The starting design is an antibody Fv modelled against a glutaredoxin, or possibly one domain of it, from Candidatus Lokiarchaeota. All structures and binding effects here come from computation rather than experiment.

Target: MYEDIDFIEEDGKIATNELTVFALSTCGFCRRGLNFLRENEVKFRYVYVDKIDIEKKSKIKESLKKKFNRRVAFPFLVCNDEKAIVGFVKSDWEEICGL

Starting Fv, numbered sequentially along each chain: VH: EVQLVESGGALVQPGRSLRLSCAASGFNFGDHTMHWVRQAPGKGLEWVSGISNDSASTGYADSVKGRFTISRDNAKNSLYLQVNSLRAEDTALYYCVKDFNGASDLDDSIEVFDYWGQGTLVTVSS VL: DIVMTQFPLSLPVTPGEPASISCRSSQSLVYSDGNKFLDWYLQKPGQSPQLLIYLLSNRFSGVPDRFSGSGSGTDFTLKISRVEAEDVGVYYCMQTYSAPTFGQGTRLEIK

This is the structural model for those sequences.
């Protein structure tokens, strides 16, 4: 699904799930989500979809919408390529991380 | 012209609840993250809560977490704050605040507070 | 929470003279993309706050060029090159690196 995307990998002690975050570089709630994962030492990868070319950005939004049957909003958290959490709500992210 | 008009502030006893409202006009409300910021009388500013344009993201200051709930109704161009279990330290003027959108019609926010309402006063006194 | 500390808390200034307000954060505000999430607001007497400077050094629309912002990862400065009577009020810095927090404010007064 994401074969052409250069994700940034961030290591962490908590690696229970494979977490991928699609974010915007200027988005405050995206900073909240990424900082939450960093502060809790959670392993994840991410990409700023506003920093890649427009064609790749559009393909990502279409693929996420189709696969998860969800309106795409950022941050968009994918867990184990099976579940999506749309937006940052701290309690939802705590739950997915087992925190 | 951007206008943000808050209402619902009152004098109440500790432990009571209020619902604060903000009527927005002069911009596309459904494209913007919105916030509540409060200011205790004679004191500084405190961010309280924020909500993304589609309500997918919410955030709360630690001081209000679990007691306050932010919400919005984009069809009515309205922002809300349900304030429960009020304490004396919640006494403040509550501002409705617009997030600055650095690029028109984008689905992001930079958390820069470009327009503020006049505020609605909540006083919690025994 | 990131603690923002402003100094001085009170700043009397003679009109026409420069003014400088400092803000210090409890941690770096430089994000992974290089942005510095520090903003400045002015609250004039009896008014709501208004935005002056965003993302360290960008003046908001309509803000006079006598206002400038600068700083490093934890130490930030708002400068007014020549203070005018309309500049009186309380100046707040705010960080948005994480959940927004404000400094305690600096009251600028004409002496």
């Amino acid at each position: 699904m994401y074969e052409d995307i250069d994700f940034i990998e961030e290591d962490g002690k908590i690696a229970t799930n494979e977490l991928t975050v699609f974010a915007l570089s200027t988005c405050g709630f995206c900073r909240r989500g990424l900082n939450f994962l960093r502060e809790n030492e959670v392993k994840f990868r991410y990409v700023y979809v506003d920093k890649i070319d427009i064609e790749k950005k559009s393909k990502i939004k279409e693929s996420l919408k189709k696969k998860f049957n969800r309106r795409v909003a950022f941050p968009f958290l994918v867990c184990n390529d099976e579940k999506a959490i749309v937006g940052f709500v701290k309690s939802d992210w705590e739950e997915i991380c087992g925190l | 012209e951007v206008q943000l008009v808050e209402s619902g502030g009152a004098l109440v006893q500790p432990g009571r609840s209020l619902r604060l409202s903000c009527a927005a006009s002069g911009f596309n409300f459904g494209d913007h993250t919105m916030h509540w910021v409060r200011q205790a009388p004679g004191k500084g500013l405190e961010w309280v809560s924020g909500i993304s344009n589609d309500s997918a993201s919410t955030g709360y200051a630690d001081s209000v977490k679990g007691r306050f709930t932010i919400s919005r109704d984009n069809a009515k161009n309205s922002l809300y704050l349900q304030v429960n279990s009020l304490r004396a330290e919640d006494t403040a003027l509550y501002y409705c605040v617009k997030d600055f959108n650095g690029a028109s019609d984008l689905d992001d926010s930079i958390e820069v507070f470009d327009y503020w309402g006049q505020g609605t006063l909540v006083t919690v006194s025994s | 929470d990131i603690v923002m500390t402003q100094f001085p808390l009170s700043l009397p200034v003679t009109p026409g003279e420069p003014a400088s307000i400092s803000c210090r954060s409890s941690q770096s505000l430089v994000y992974s993309d290089g942005n510095k999430f520090l903003d400045w607001y002015l609250q004039k007497p009896g008014q709501s706050p208004q935005l002056l400077i965003y993302l360290l050094s960008n003046r908001f629309s309509g803000v006079p060029d006598r206002f400038s912002g600068s700083g490093s990862g934890t130490d930030f400065t708002l400068k007014i090159s020549r203070v005018e009577a309309e500049d009186v009020g309380v100046y707040y810095c705010m960080q948005t690196y994480s959940a927004p927090t404000f400094g305690q404010g600096t009251r600028l007064e004409i002496k």

CDR-H2 lies against the target's Phe29 and its Val86 to Phe88 stretch. CDR-H3 follows the target from Thr26 into a helix, where VH Glu111 pairs with Arg31 and Arg32. CDR-L1 and CDR-L3 meet the same helix at Arg31, Arg32, Asn35 and Arg38. This design is the first baseline.

## VH position 50

What does VH G50E do in CDR-H2? The variant is expected to be a weaker binder. Glycine only grazes the target's Phe29, while glutamate rests against it and forms a salt bridge with Arg32. VH Asp107 also pairs with the target's Lys57. However, the Fv shifts, so making room for the side chain may cost more than these contacts return.

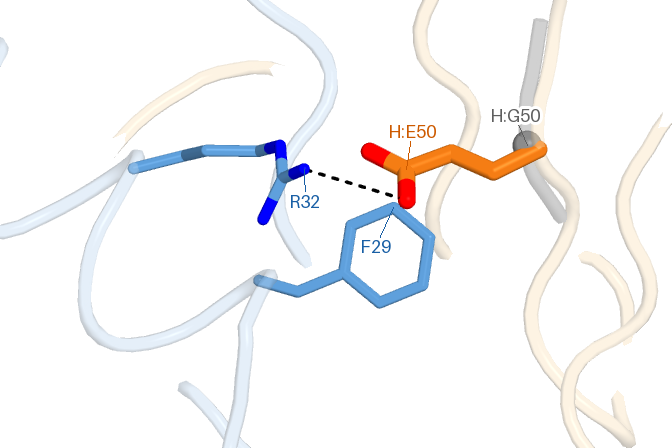
VH G50E beside Phe29 and Arg32, with the old side chain gray, the new one orange and target residues blue. Each close-up shows one of several predicted models, with close polar atoms joined by dashes; a bond that most other predictions lack is treated as absent in the text.

## VH positions 33 and 52

How does VH T33M + S52I fare? Predicted binding is much weaker. Thr33 in CDR-H1 skims the target's Phe29, and Ser52 in CDR-H2 sits against it. With both enlarged, no reliable bound structure emerges. Crowding around the ring is plausible, though neither mutation can be singled out.

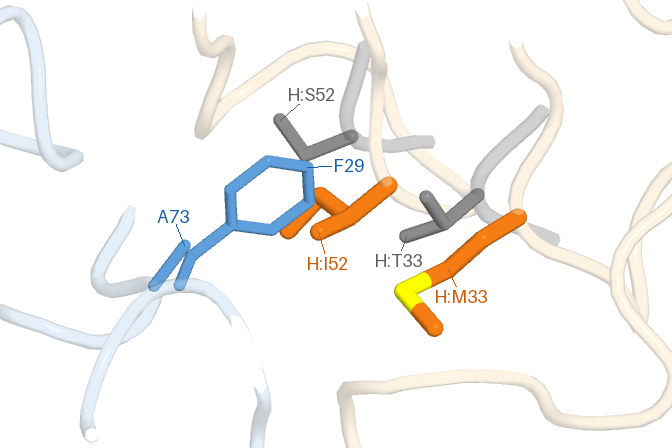
VH T33M + S52I with the target's Phe29 and Ala73.

## VL positions 37 and 99

What about VL F37V + A99T? The pair is predicted to be deleterious. Phe37 in CDR-L1 lies against the target's Arg31, and Ala99 in CDR-L3 brushes Arg32. Neither replacement holds a contact. The Fv shifts, bringing VL Asp33 onto the target's Arg70 and VL Leu55 onto Phe29, apparently without making up the loss.

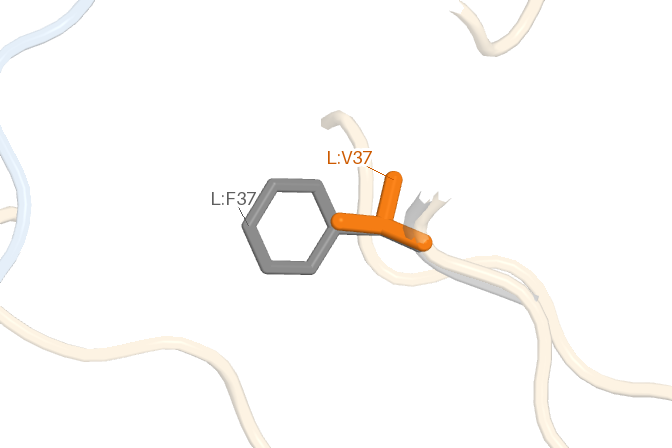
VL F37V, old binder overlaid on the new placement, with no target residue near enough to draw.

## VL position 33

What happens with VL D33P in CDR-L1? It is predicted to be neutral, and the baseline stays. A faint contact with the target's Ser25 gives way to faint ones with Arg70, Ala84 and Ile85. As the Fv moves, VL Lys36 meets the target's Val89 and Asp92, and VL Leu55 meets Phe29. The rearrangement seems to be an even trade.

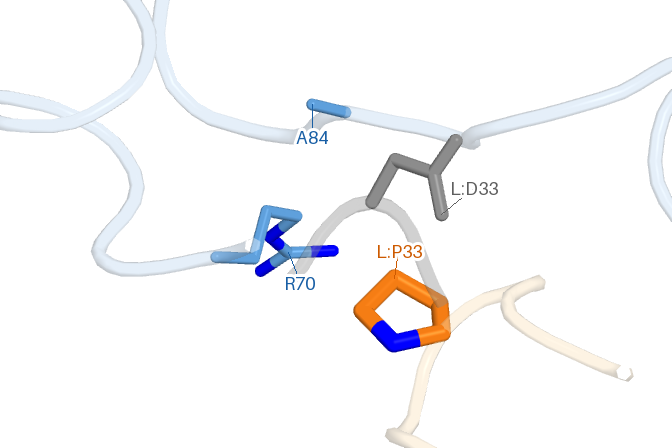
VL D33P near the target's Arg70 and Ala84, old binder overlaid on the new placement.

## VH position 33 and VL position 97

How does VH T33N + VL Y97R compare? Predicted binding is weaker. VH position 33 loses its light touch on the target's Phe29, and VL position 97 loses its backbone hydrogen bond to Asn35. Arginine may be unwelcome beside an arginine-rich helix, but either mutation could be responsible.

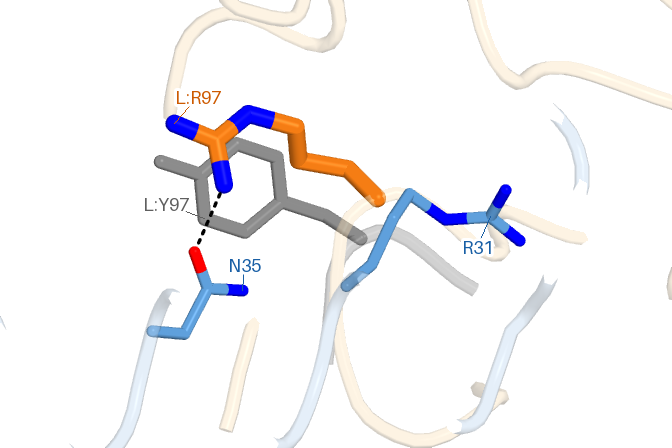
VL Y97R with the target's Arg31 and Asn35.

## VL position 37

What does VL F37L do alone? This variant is expected to be a weaker binder. Leucine keeps the hydrophobic character but loses phenylalanine's contact with the target's Arg31. That suggests a role for the ring, whose flat face suits an arginine side chain.

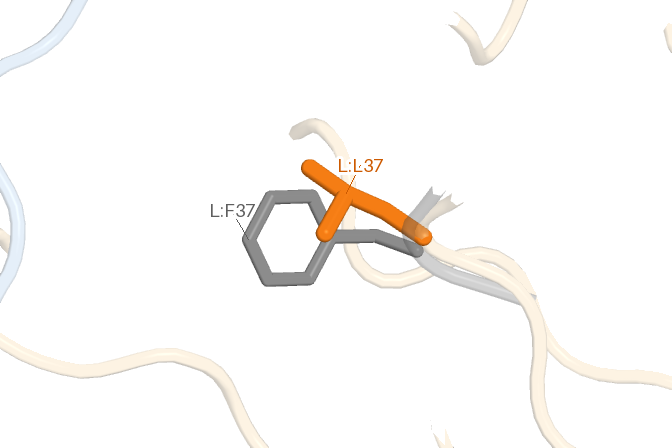
VL F37L, old binder overlaid on the new placement, with no target residue in drawing range.

## VH position 111

What follows from VH E111D in CDR-H3? It is predicted to be beneficial and becomes the baseline. Aspartate keeps both salt bridges, to the target's Arg31 and Arg32, while giving up glutamate's contact with Gly28, and the Fv shifts. The shorter side chain may hold the same charge pairs with less flexibility to lose on binding.

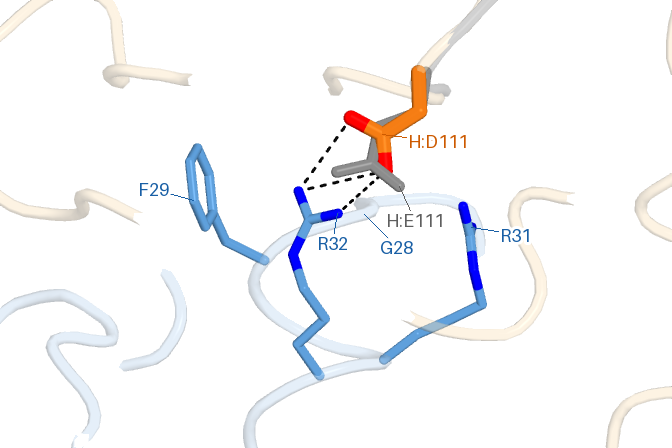
VH E111D among the target's Gly28, Phe29, Arg31 and Arg32.

## VH position 107 and VL position 37

How does VH D107N + VL F37Y fare? The variant is expected to be a stronger binder, and both mutations join the baseline. Tyrosine keeps the ring against the target's Arg31, adds contact with Thr26, and hydrogen bonds to both Arg31 and the Thr26 backbone. Nearby, VL Tyr31 gains hydrogen bonds to the target's Asn35 and Arg31 backbone.

In CDR-H3, position 107 loses a faint contact with the target's Leu24, and Asp108 loses its hydrogen bond to Thr26. Tyrosine offers the more visible explanation, but the two mutations are never separated.

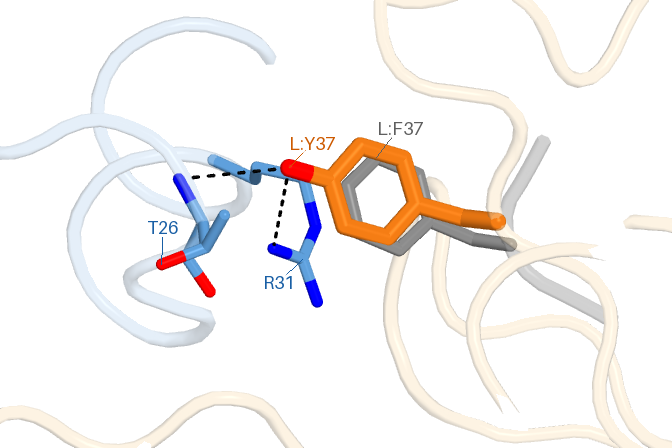
VL F37Y with the target's Thr26 and Arg31.

## VH position 57

What is the effect of VH S57I in CDR-H2? It is predicted to be strongly deleterious. Serine nestles against the target's Phe29 and Phe88 and hydrogen bonds to the Phe88 backbone. Isoleucine yields no dependable complex. Despite the aromatic neighbors, this spot probably needs something small and polar.

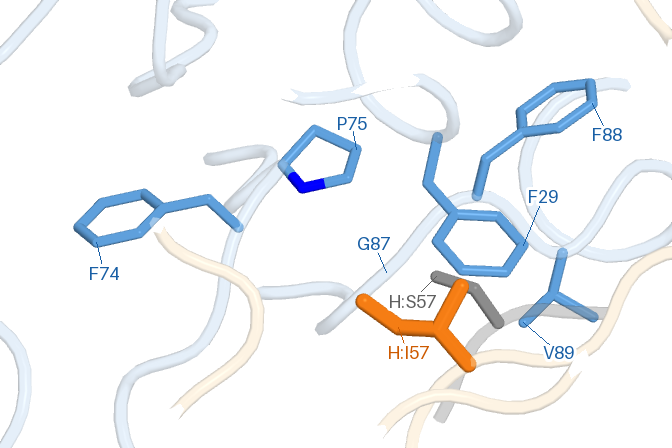
VH S57I near the target's Phe29, Phe74, Gly87 and Phe88.

## VH position 54

What about VH D54N in the same loop? Predicted binding is weaker. Aspartate lies at the fringe of the target's Arg71 and Ala73, and asparagine skims only Ala73. VL Asp33 also loses a hydrogen bond it makes to the Thr26 backbone in the baseline. Removing the charge may forfeit a loose attraction to Arg71.

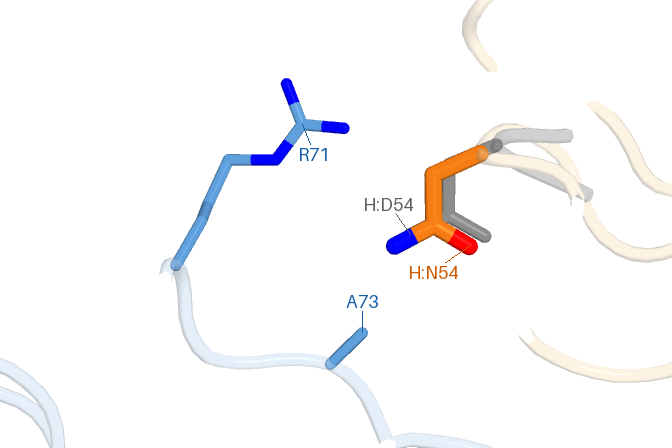
VH D54N with the target's Arg71 and Ala73.

## VH positions 33 and 105

How does VH T33Q + D105Q compare? It is expected to be a weaker binder. Gln33 makes fuller contact with the target's Phe29 than threonine does, while position 105 in CDR-H3 has no stable contact either way. VL Asp33 lets go of the target's Thr26 and Tyr48, which may outweigh the gain. Which mutation causes that is unclear.

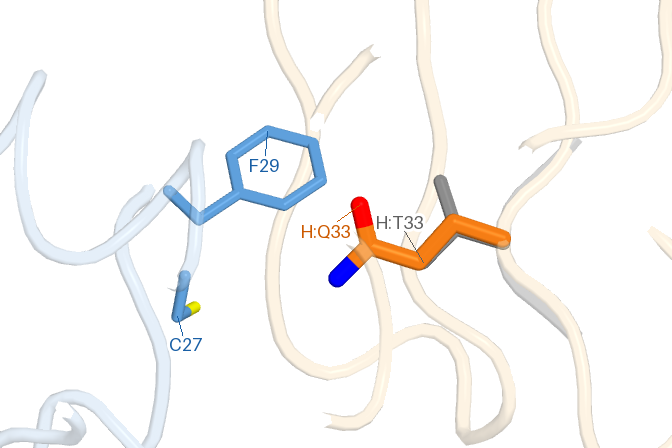
VH T33Q beside the target's Cys27 and Phe29.

## VH position 56

What does VH A56D do in CDR-H2? Predicted binding is far weaker. Alanine rests on the target's Val86. Aspartate instead forms a salt bridge with Lys61 and meets Phe74, including a backbone hydrogen bond. Meanwhile, VL Ser32 and Asp33 lose their hydrogen bonds to the target's Arg38 and Thr26. A charge seems ill suited to the original hydrophobic spot.

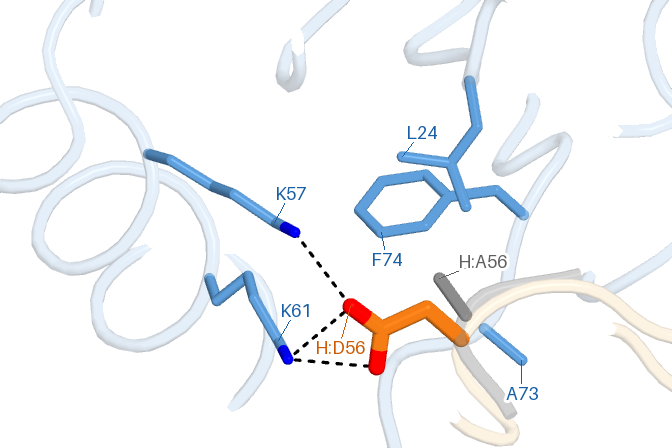
VH A56D with the target's Lys61, Ala73 and Phe74, old binder overlaid on the new placement.

## VH position 110

What happens with VH I110N in CDR-H3? The mutation is predicted to be highly deleterious. Both side chains touch the target's Thr26, but VL Tyr31 now loses Asn35 and VL Ser32 loses Arg38. Isoleucine's nonpolar bulk may help seat the Fv so that CDR-L1 can reach the helix.

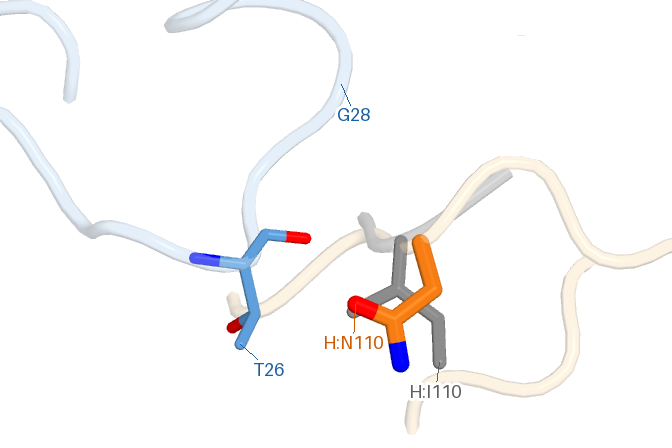
VH I110N with the target's Thr26 and Gly28.

## VL position 99

What about VL A99S in CDR-L3? Predicted binding is essentially unchanged, and the mutation is not kept. Both small residues just brush the target's Arg32, so the added hydroxyl appears to find no useful partner.

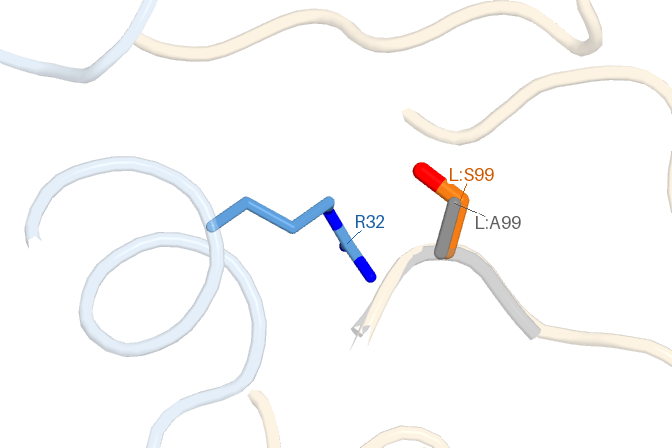
VL A99S beside the target's Arg32.

## VL positions 37 and 55

How does VL Y37S + L55F fare? The variant is expected to be a much weaker binder. Serine loses all of tyrosine's contacts with the target's Thr26 and Arg31. Phe55 in CDR-L2 reaches the target's Phe29, where leucine had no lasting contact, but the Fv binds in a different orientation. Losing the ring is a likely factor, as with F37L, though L55F may contribute.

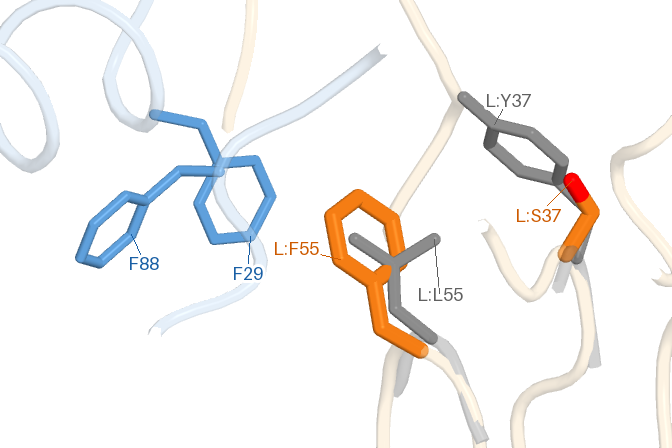
VL Y37S + L55F with the target's Phe29 and Phe88, old binder overlaid on the new placement.

## VH position 109 and VL position 99

What follows from VH S109V + VL A99Q? The pair is predicted to be strongly deleterious. Ser109 in CDR-H3 makes a backbone hydrogen bond with the target's Gly28, whereas valine only skims Thr26 to Gly28. Gln99, like alanine, hardly reaches Arg32.

VL Tyr31 and Ser32 lose hydrogen bonds to the helix, and new contacts from VH Asp54 and VL Tyr97 evidently fail to compensate. Branched valine may disturb the close backbone approach, but its effect is not isolated.

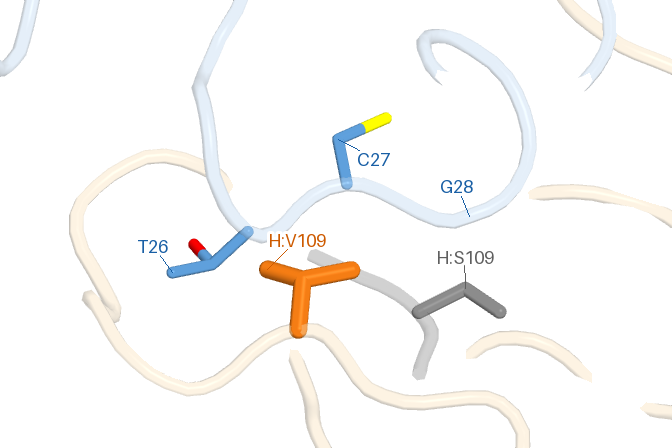
VH S109V along the target's Thr26, Cys27 and Gly28.

## What the target wants

The best design carries VH D107N + E111D and VL F37Y. Its modelled interface is confident, and it is expected to be a much stronger binder than the start.

Final Fv: VH: EVQLVESGGALVQPGRSLRLSCAASGFNFGDHTMHWVRQAPGKGLEWVSGISNDSASTGYADSVKGRFTISRDNAKNSLYLQVNSLRAEDTALYYCVKDFNGASDLNDSIDVFDYWGQGTLVTVSS VL: DIVMTQFPLSLPVTPGEPASISCRSSQSLVYSDGNKYLDWYLQKPGQSPQLLIYLLSNRFSGVPDRFSGSGSGTDFTLKISRVEAEDVGVYYCMQTYSAPTFGQGTRLEIK

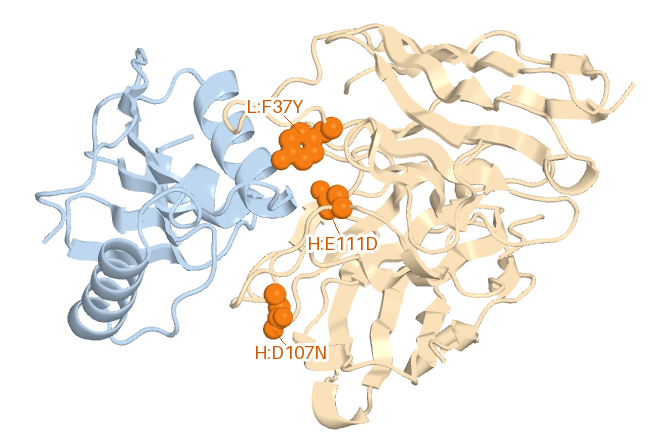
The final complex, with the target pale blue, the binder pale orange and the mutated side chains as orange spheres.

The predictions favor a binder organized around the target's Arg31 and Arg32, with a short acid at VH 111 to pair with both. VL 37 wants an aromatic ring against Arg31, probably best as a tyrosine that also bonds to Thr26. VL Tyr31, Ser32 and Asp33 extend the hydrogen bonding to the target's Asn35, Arg38, Tyr48 and Thr26, and several variants with weaker predicted binding lose parts of this network.

In CDR-H3, the models favor nonpolar isoleucine at VH 110 and probably serine at 109. In CDR-H2, they favor glycine at 50, an acid at 54, alanine at 56 and serine at 57. VL 99 accepts either alanine or serine.

They argue against added bulk around the target's Phe29, a charge against Val86 and the loss of the ring beside Arg31. A new salt bridge is no guarantee of stronger predicted binding when it unsettles the rest of the interface.